Side-chain swaps in a minibinder against 2-C-methyl-D-erythritol 2,4-cyclodiphosphate synthase

Our target is 2-C-methyl-D-erythritol 2,4-cyclodiphosphate synthase, with this sequence: MRIGHGFDVHAFGGEGPIIIGGVRIPYEKGLLAHSDGDVALHALTDALLGAAALGDIGKLFPDTDPAFKGADSRELLREAWRRIQAKGYTLGNVDVTIIAQAPKMLPHIPQMRVFIAEDLGCHMDDVNVKATTTEKLGFTGRGEGIACEAVALLIKATK

We start from this minibinder: GYSDLSEDERLEVFLDFFGYTLEEVRKNPKLYKDIVESYRDIKKFYSEELNELFEETIEEVER

Computed backbone of the complex, before any changes:
């Protein structure tokens, strides 16, 4: 079995909505990013790539690669997963923690789990998403941005 | 119950369920539109009874 961890942060800026876990969430502010700003899927993709020792999103999908120009974060997740499976890995489970003072994540978590399970081709029970605040402490607590971390477990087929 | 509330109070309950305030949506009509669209995308996870109350509340606002 192999573990990976991912971490991503985006600052608030511009107008909403934001996209988290593939879900459009209403908010007065957007997230500043080159991509769709999906901090949850970025952290998850990095966790999966880390577990497979394939580096990170930037290595696999550099901004200069026209093949993925305009791709959203779900498309990048699916492509990363395809490459991980091609290396002989299957999914154990994933656990995603969204760290935000606002907006409220809880109503959207079921849809995030559906999207992630669809993209990984796995059962919903293999996907957990949870949210927490930082009690108004730090940049997340001041409403300056959203952080996310993820953990992934991969299973390699035995020989 | 819910039927005893004013239209504004029912709207507040709907918004609070999703973590928003009347003040926020009165300042930003686009936010309200986004909230309604977001709700309709995820309403499949809620009971028919709750969805009837929320849809009636939205219809009251659109009158």
């Amino acid at each position: 079995m192999r573990i990976g961890h991912g971490f991503d942060v985006h600052a608030f800026g511009g107008e909403g909505p934001i996209i988290i876990g593939g879900v459009r969430i209403p908010y007065e502010k957007g997230l500043l990013a080159h991509s769709d700003g999906d901090v949850a899927l970025h952290a998850l993709t990095d966790a999966l790539l880390g577990a497979a020792a394939l580096g990170d999103i930037g290595k696999l999908f550099p901004d200069t690669d026209p093949a993925f120009k305009g791709a959203d974060s779900r498309e990048l997740l699916r492509e990363a997963w395809r490459r991980i499976q091609a290396k002989g890995y299957t999914l154990g489970n994933v656990d995603v923690t969204i760290i935000a003072q606002a907006p409220k994540m809880l109503p959207h978590i079921p849809q995030m789990r559906v999207f992630i399970a669809e993209d990984l081709g796995c059962h919903m029970d293999d996907v957990n998403v949870k949210a927490t605040t930082t009690e108004k402490l730090g940049f997340t607590g001041r409403g300056e941005g959203i952080a996310c971390e993820a953990v992934a477990l991969l299973i390699k087929a035995t020989k | 119950g819910y039927s005893d509330l004013s239209e504004d109070e029912r709207l507040e309950v709907f918004l609070d369920f999703f973590g928003y305030t009347l003040e926020e949506v009165r300042k930003n009509p686009k936010l309200y539109k986004d909230i309604v669209e977001s709700y309709r995308d995820i309403k499949k996870f809620y009971s028919e009874e709750l969805n009837e109350l929320f849809e009636e509340t939205i219809e009251e606002v659109e009158r």

Every structure we discuss is a computed model, and every binding outcome is a prediction drawn from those models, not a measurement.

Mutant 1. Under I35Y and S38F, predicted binding is far worse than for the starting design, our first parent (the best design so far). In the parent, I35 and S38 sit on the binder's third helix and both rest against P26, in a target loop. With aromatic rings at both positions, the model cannot place the binder reliably. Crowding around the proline is a reasonable guess, though we cannot say which swap is responsible.

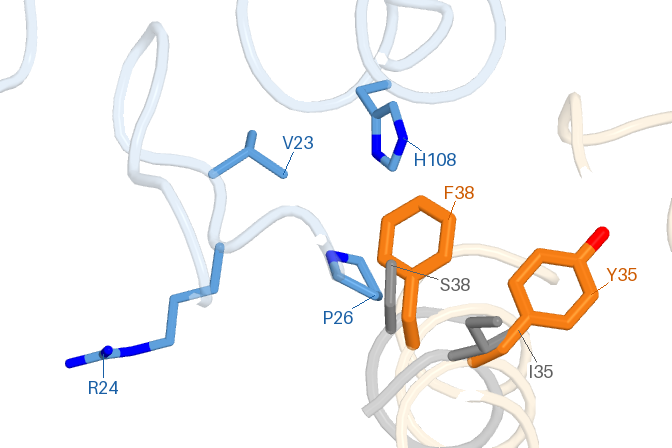
S38F and I35Y near the target's V23, R24, P26 and H108, with old side chains in gray, new ones in orange and target residues in blue. Each close-up shows one of several predicted models, with close polar atoms joined by dashes; some don't hold up in repeat predictions, and the text doesn't count them.

Mutant 2. Against the parent, L31V with D41W is predicted to make a much poorer binder. Both positions are on the third helix, where L31 lies against the target's P26 and Y27, and D41 only grazes its Q111. No dependable complex emerges. Valine shortens a hydrophobic contact and tryptophan adds bulk, and either could be the trouble.

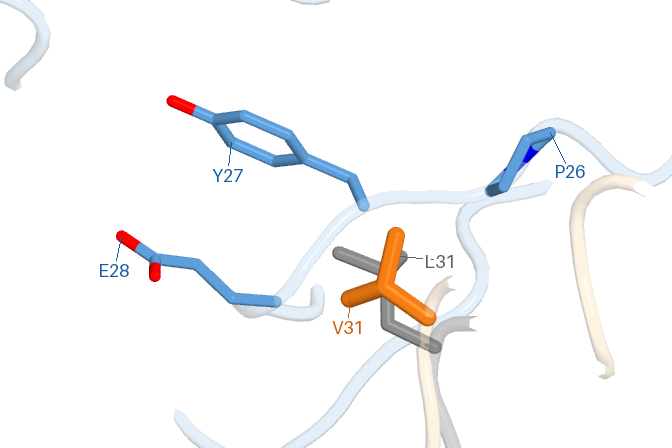
L31V beside the target's P26, Y27 and E28.

Mutant 3. For N28H, the prediction is a neutral change, so we keep the parent. The asparagine, in a binder loop, hardly reaches the target's E28, whereas histidine leans against that glutamate and hydrogen-bonds to it. But the binder's E24 now also lies close to the target's E28, and repulsion between the acids may cancel the gain.

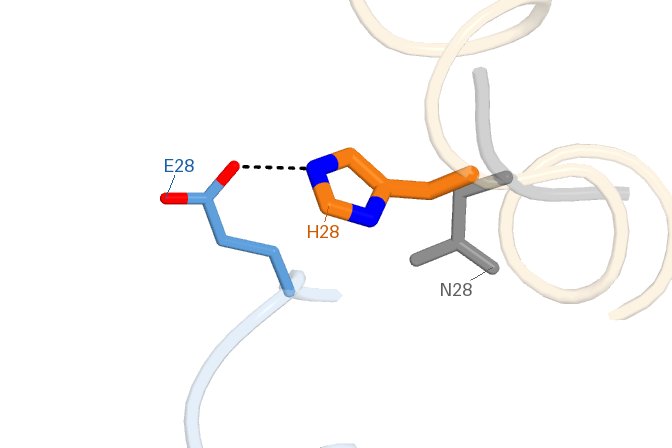
N28H beside the target's E28.

Mutant 4. D16E with F45L: predicted binding deteriorates sharply. On the first helix, position 16 goes from brushing the target's K104 to making a backbone hydrogen bond with it. On the third, leucine meets the same target helix residues as F45 did, P110, Q111 and V114. Elsewhere, the binder's F17 gains the target's P107, I42 shifts from P107 to H108, and K44 loses its hydrogen bond to Q111. Leucine may cover this patch less well than a broad ring, but the swaps are not tested separately.

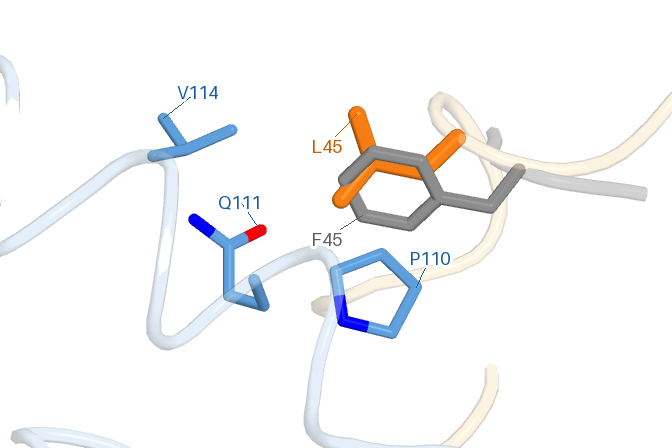
F45L against the target's P110, Q111 and V114.

Mutant 5. Regarding the target, the L31I and I42F mutant is predicted to bind far worse than the parent. These third-helix positions serve different patches: L31 meets the target's P26 and Y27, and I42 meets its P107. The mutant's placement is too uncertain to read contacts from. Isoleucine branches close to the backbone and phenylalanine needs more room, so either might spoil a close fit.

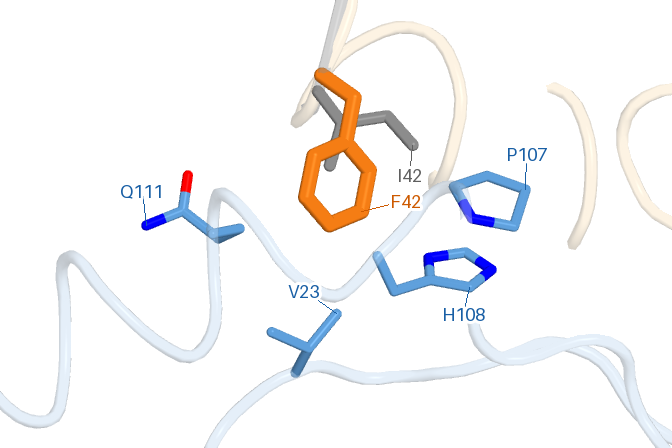
I42F laid onto the parent's pose, with the target's V23, P107, H108 and Q111.

Mutant 6. Under L22K and D34W, predicted binding is better, and this becomes the parent. Position 22, on the second helix, has no lasting contact with the target as either residue. On the third helix, D34 touches only the target's P26, while tryptophan spreads across E15, G16, P17, P26 and Y27. A large, flat ring suits the nonpolar faces of prolines and the exposed backbone at a glycine. The first helix adjusts too: D16 gains a backbone hydrogen bond to the target's K104, F17 meets P107, and F18 moves from P107 to H108. The contacts point toward the tryptophan, though this pair alone cannot establish that.

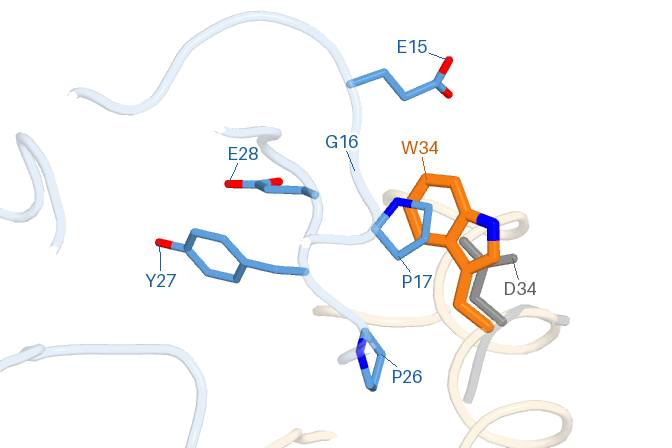
D34W with the target's E15, G16, P17, P26, Y27 and E28.

Mutant 7. Against the parent, G19K is predicted to leave us a much poorer binder. G19 sits in the loop after the first helix, just within reach of the target's K104, and with lysine there the model finds no convincing arrangement. The turn may need backbone angles that glycine adopts easily, or the new positive charge may repel K104.

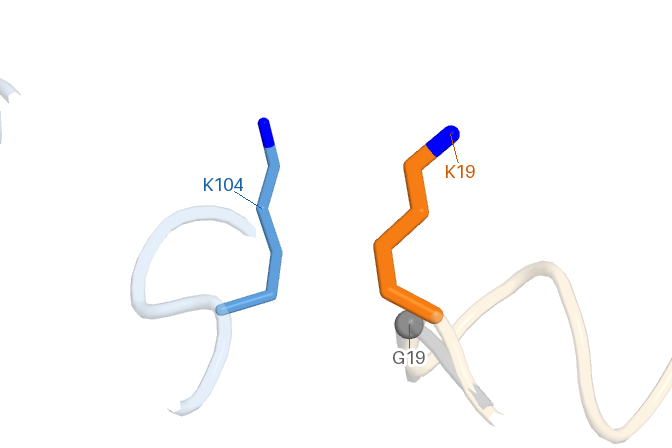
G19K near the target's K104.

Mutant 8. For K30R, the prediction is a setback. Lysine and arginine at this third-helix position both form a salt bridge with the target's E15, but in the mutant the binder's W34 loses its contact with E15. Perhaps the bulkier arginine tip disturbs the neighboring ring. Keeping the charge does not guarantee keeping the fit.

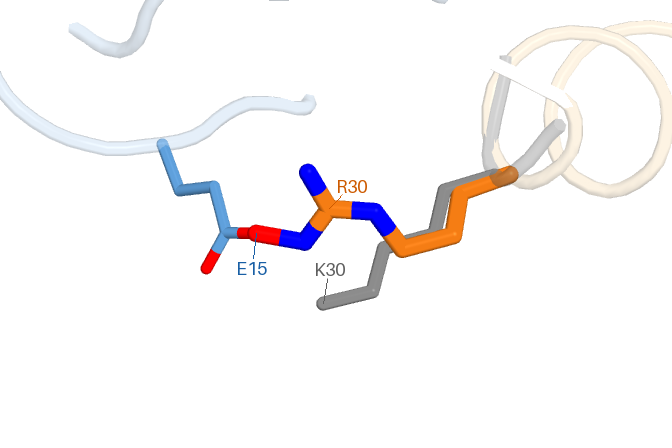
K30R beside the target's E15.

Mutant 9. N28H, now on the parent carrying K22 and W34: predicted binding improves, and we carry it forward. As before, histidine turns a glancing contact with the target's E28 into close packing and a hydrogen bond. This time the binder's E24 is not drawn toward that glutamate, which may be why the same swap now pays off.

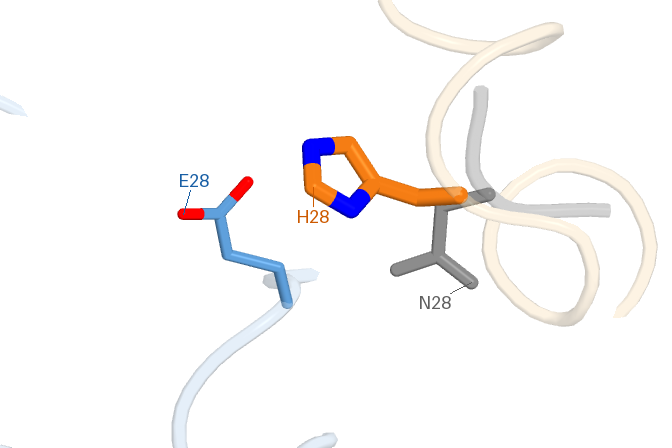
N28H with the target's E28.

Mutant 10. Regarding the target, the D16W and F18Y mutant is expected to bind far worse than the parent. On the first helix, position 16 keeps its backbone hydrogen bond to the target's K104, while tyrosine 18 keeps H108 and adds P26. Meanwhile, the binder's Y20 loses its packing on P26, and S38 loses a hydrogen bond it makes to H108 in this parent. The added hydroxyl may displace useful neighbors, although the tryptophan could also contribute.

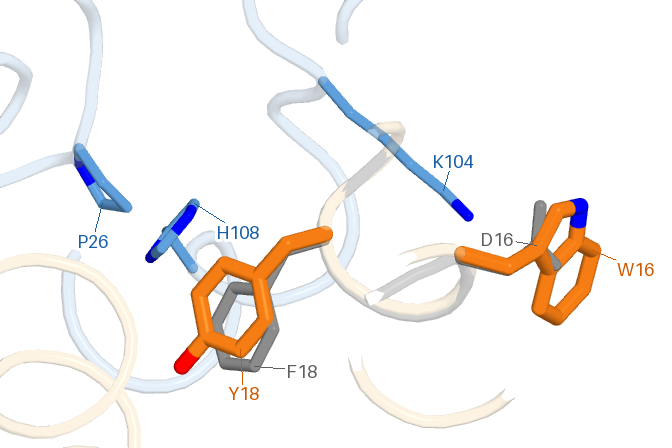
F18Y and D16W with the target's P26, K104 and H108.

Mutant 11. Under F17H and S38T, predicted binding is far worse. Histidine 17 preserves the backbone hydrogen bond to the target's K104 and the contact with P107, but is more polar than phenylalanine. Threonine 38 still bonds to the backbone of the target's R24 and touches P26, yet now presses against H108 without the serine's hydrogen bond. The binder's F18 gains P107, while W34 loses Y27 and Y46 loses its bond to the P107 backbone. Together with mutant 1, this hints at little spare room at position 38, but both mutants carry a second swap.

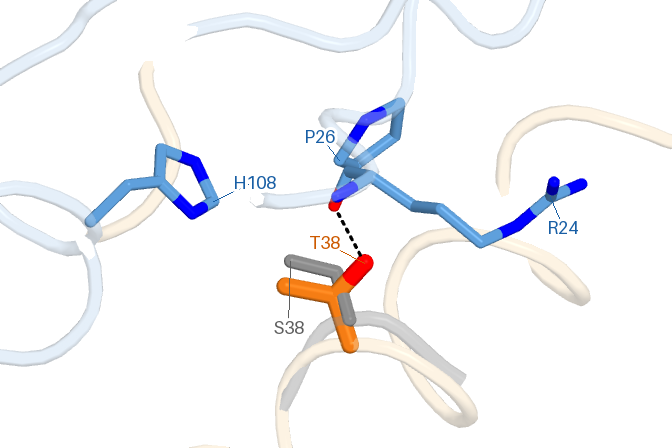
S38T among the target's R24, P26 and H108.

Mutant 12. Against the parent, Y46F is predicted to give a poorer binder. Y46, in the loop after the third helix, rests on the target's P107 and hydrogen-bonds to its backbone. Phenylalanine lacks the hydroxyl and only skims the proline. The binder's I42 gains contact with the target's Q111, but in this setting that apparently does not make up the loss.

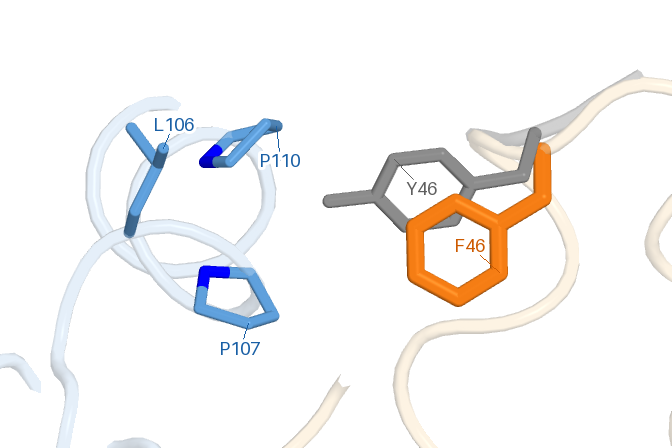
Y46F near the target's L106, P107 and P110.

Mutant 13. For W34D, the prediction is a setback. Restoring aspartate shrinks the broad contact with the target's loops to P26 alone. The first-helix adjustments of mutant 6 reverse, and the binder's E24 again approaches the like charge of the target's E28. Since K22 stays in place, this isolates the tryptophan as a contributor to predicted binding.

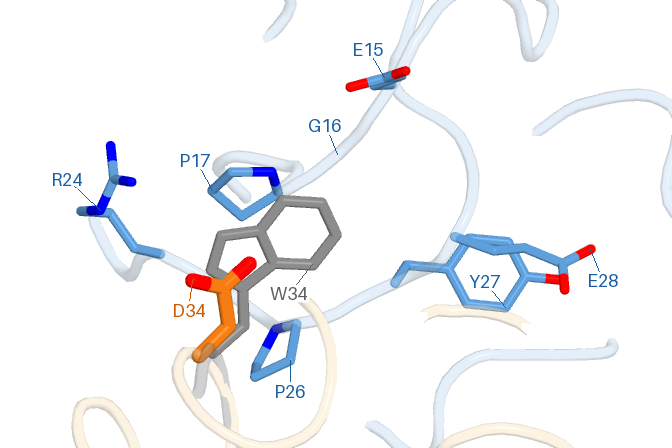
W34D with the target's E15, G16, P17, R24, P26, Y27 and E28.

Mutant 14. L31I with E37R: predicted binding deteriorates greatly. Isoleucine 31 gives up the target's P26 and Y27 for E28, and the binder's Y20 also loses its packing on P26. Farther along the third helix, E37 forms a salt bridge with R24, on a target strand, whereas arginine sets positive charge against positive charge. Both swaps look unfavorable, and we cannot divide the cost between them.

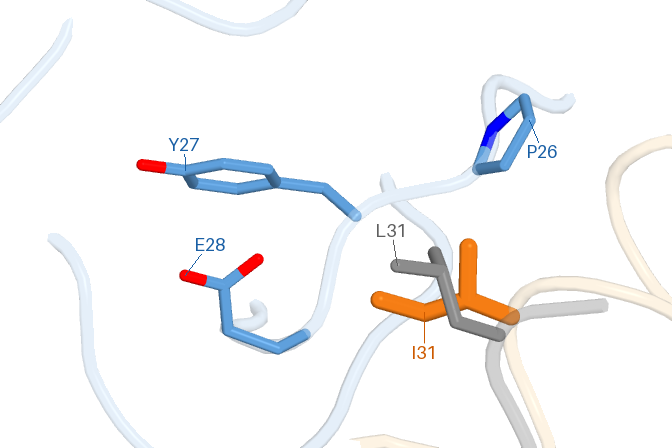
L31I beside the target's P26, Y27 and E28.

Mutant 15. Regarding the target, the E24Q and Y46F mutant is predicted to bind better than the parent, and it takes over. On the second helix, E24 has no stable contact, but neutral glutamine hydrogen-bonds to the target's E28. F46 again loses the bond to the target's P107 backbone. The binder's F18 moves from H108 to P107, F17 leaves P107, and D16 loses its bond to K104. Because Y46F alone hurts this same parent, we can infer that E24Q supplies the gain, probably by putting a hydrogen-bond donor in place of an acid near E28.

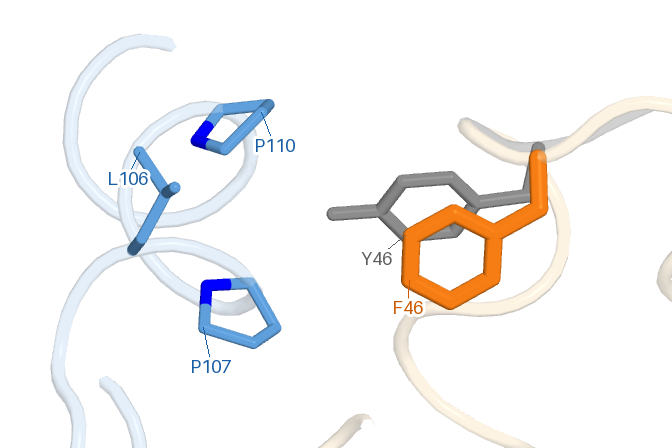
Y46F with the target's L106, P107 and P110.

Mutant 16. Under F17L and W34I, predicted binding is far worse. Leucine 17 keeps the backbone bond to the target's K104. Isoleucine 34 holds the target's P17 and P26 but no longer covers E15 and G16. The binder's Q24 loses its bond to E28, and K30 no longer packs against E15. F18 trades P107 for P26 and H108, and D16 regains its bond to K104. The smaller footprint at 34 echoes mutant 13, though F17L may share the blame.

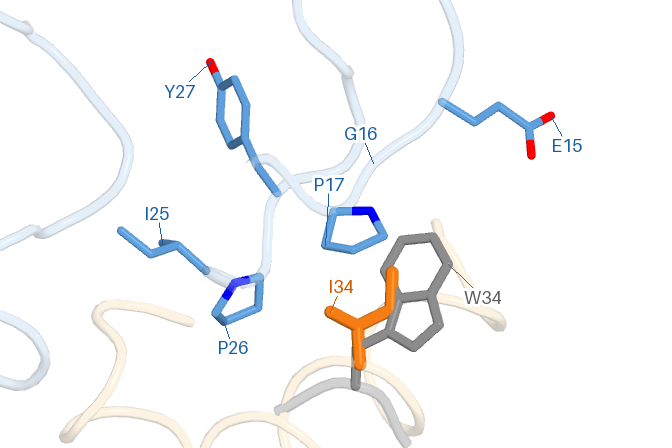
W34I with the target's E15, G16, P17, I25, P26 and Y27.

The best design overall is mutant 15, which carries L22K, E24Q, N28H, D34W and Y46F. Its interface is modeled with confidence, and it is predicted to bind far better than the start: GYSDLSEDERLEVFLDFFGYTKEQVRKHPKLYKWIVESYRDIKKFFSEELNELFEETIEEVER

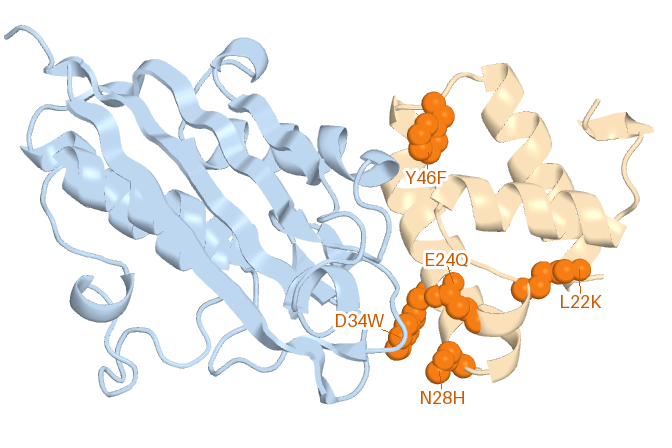
The final complex, with the target in pale blue, the binder in pale orange and the side chains that differ from the start as orange spheres.

So what does this target want? At its loops around P17 and P26, the predictions favor a broad aromatic ring at binder position 34, with Y20, L31, I35 and a small S38 gathered around P26. At the target helix running from P107 to V114, they favor the hydrophobic F18, I42 and F45, with K44 bonding to Q111 and the backbone of F17 holding K104 just before the helix. At position 46, tyrosine does better than phenylalanine in the only direct comparison, even though the final design carries F46.

Around the edges, the predictions favor lysine at binder position 30 for the target's E15, an acid at 37 for its R24, and glutamine at 24 with histidine at 28 for its E28. They argue against like charges facing each other, a smaller residue at 34, and lysine in place of G19. More tentatively, since the evidence comes from paired swaps, they also disfavor extra bulk at 35, 38 and 42, valine or isoleucine at 31, and replacing the phenylalanines at 17, 18 and 45.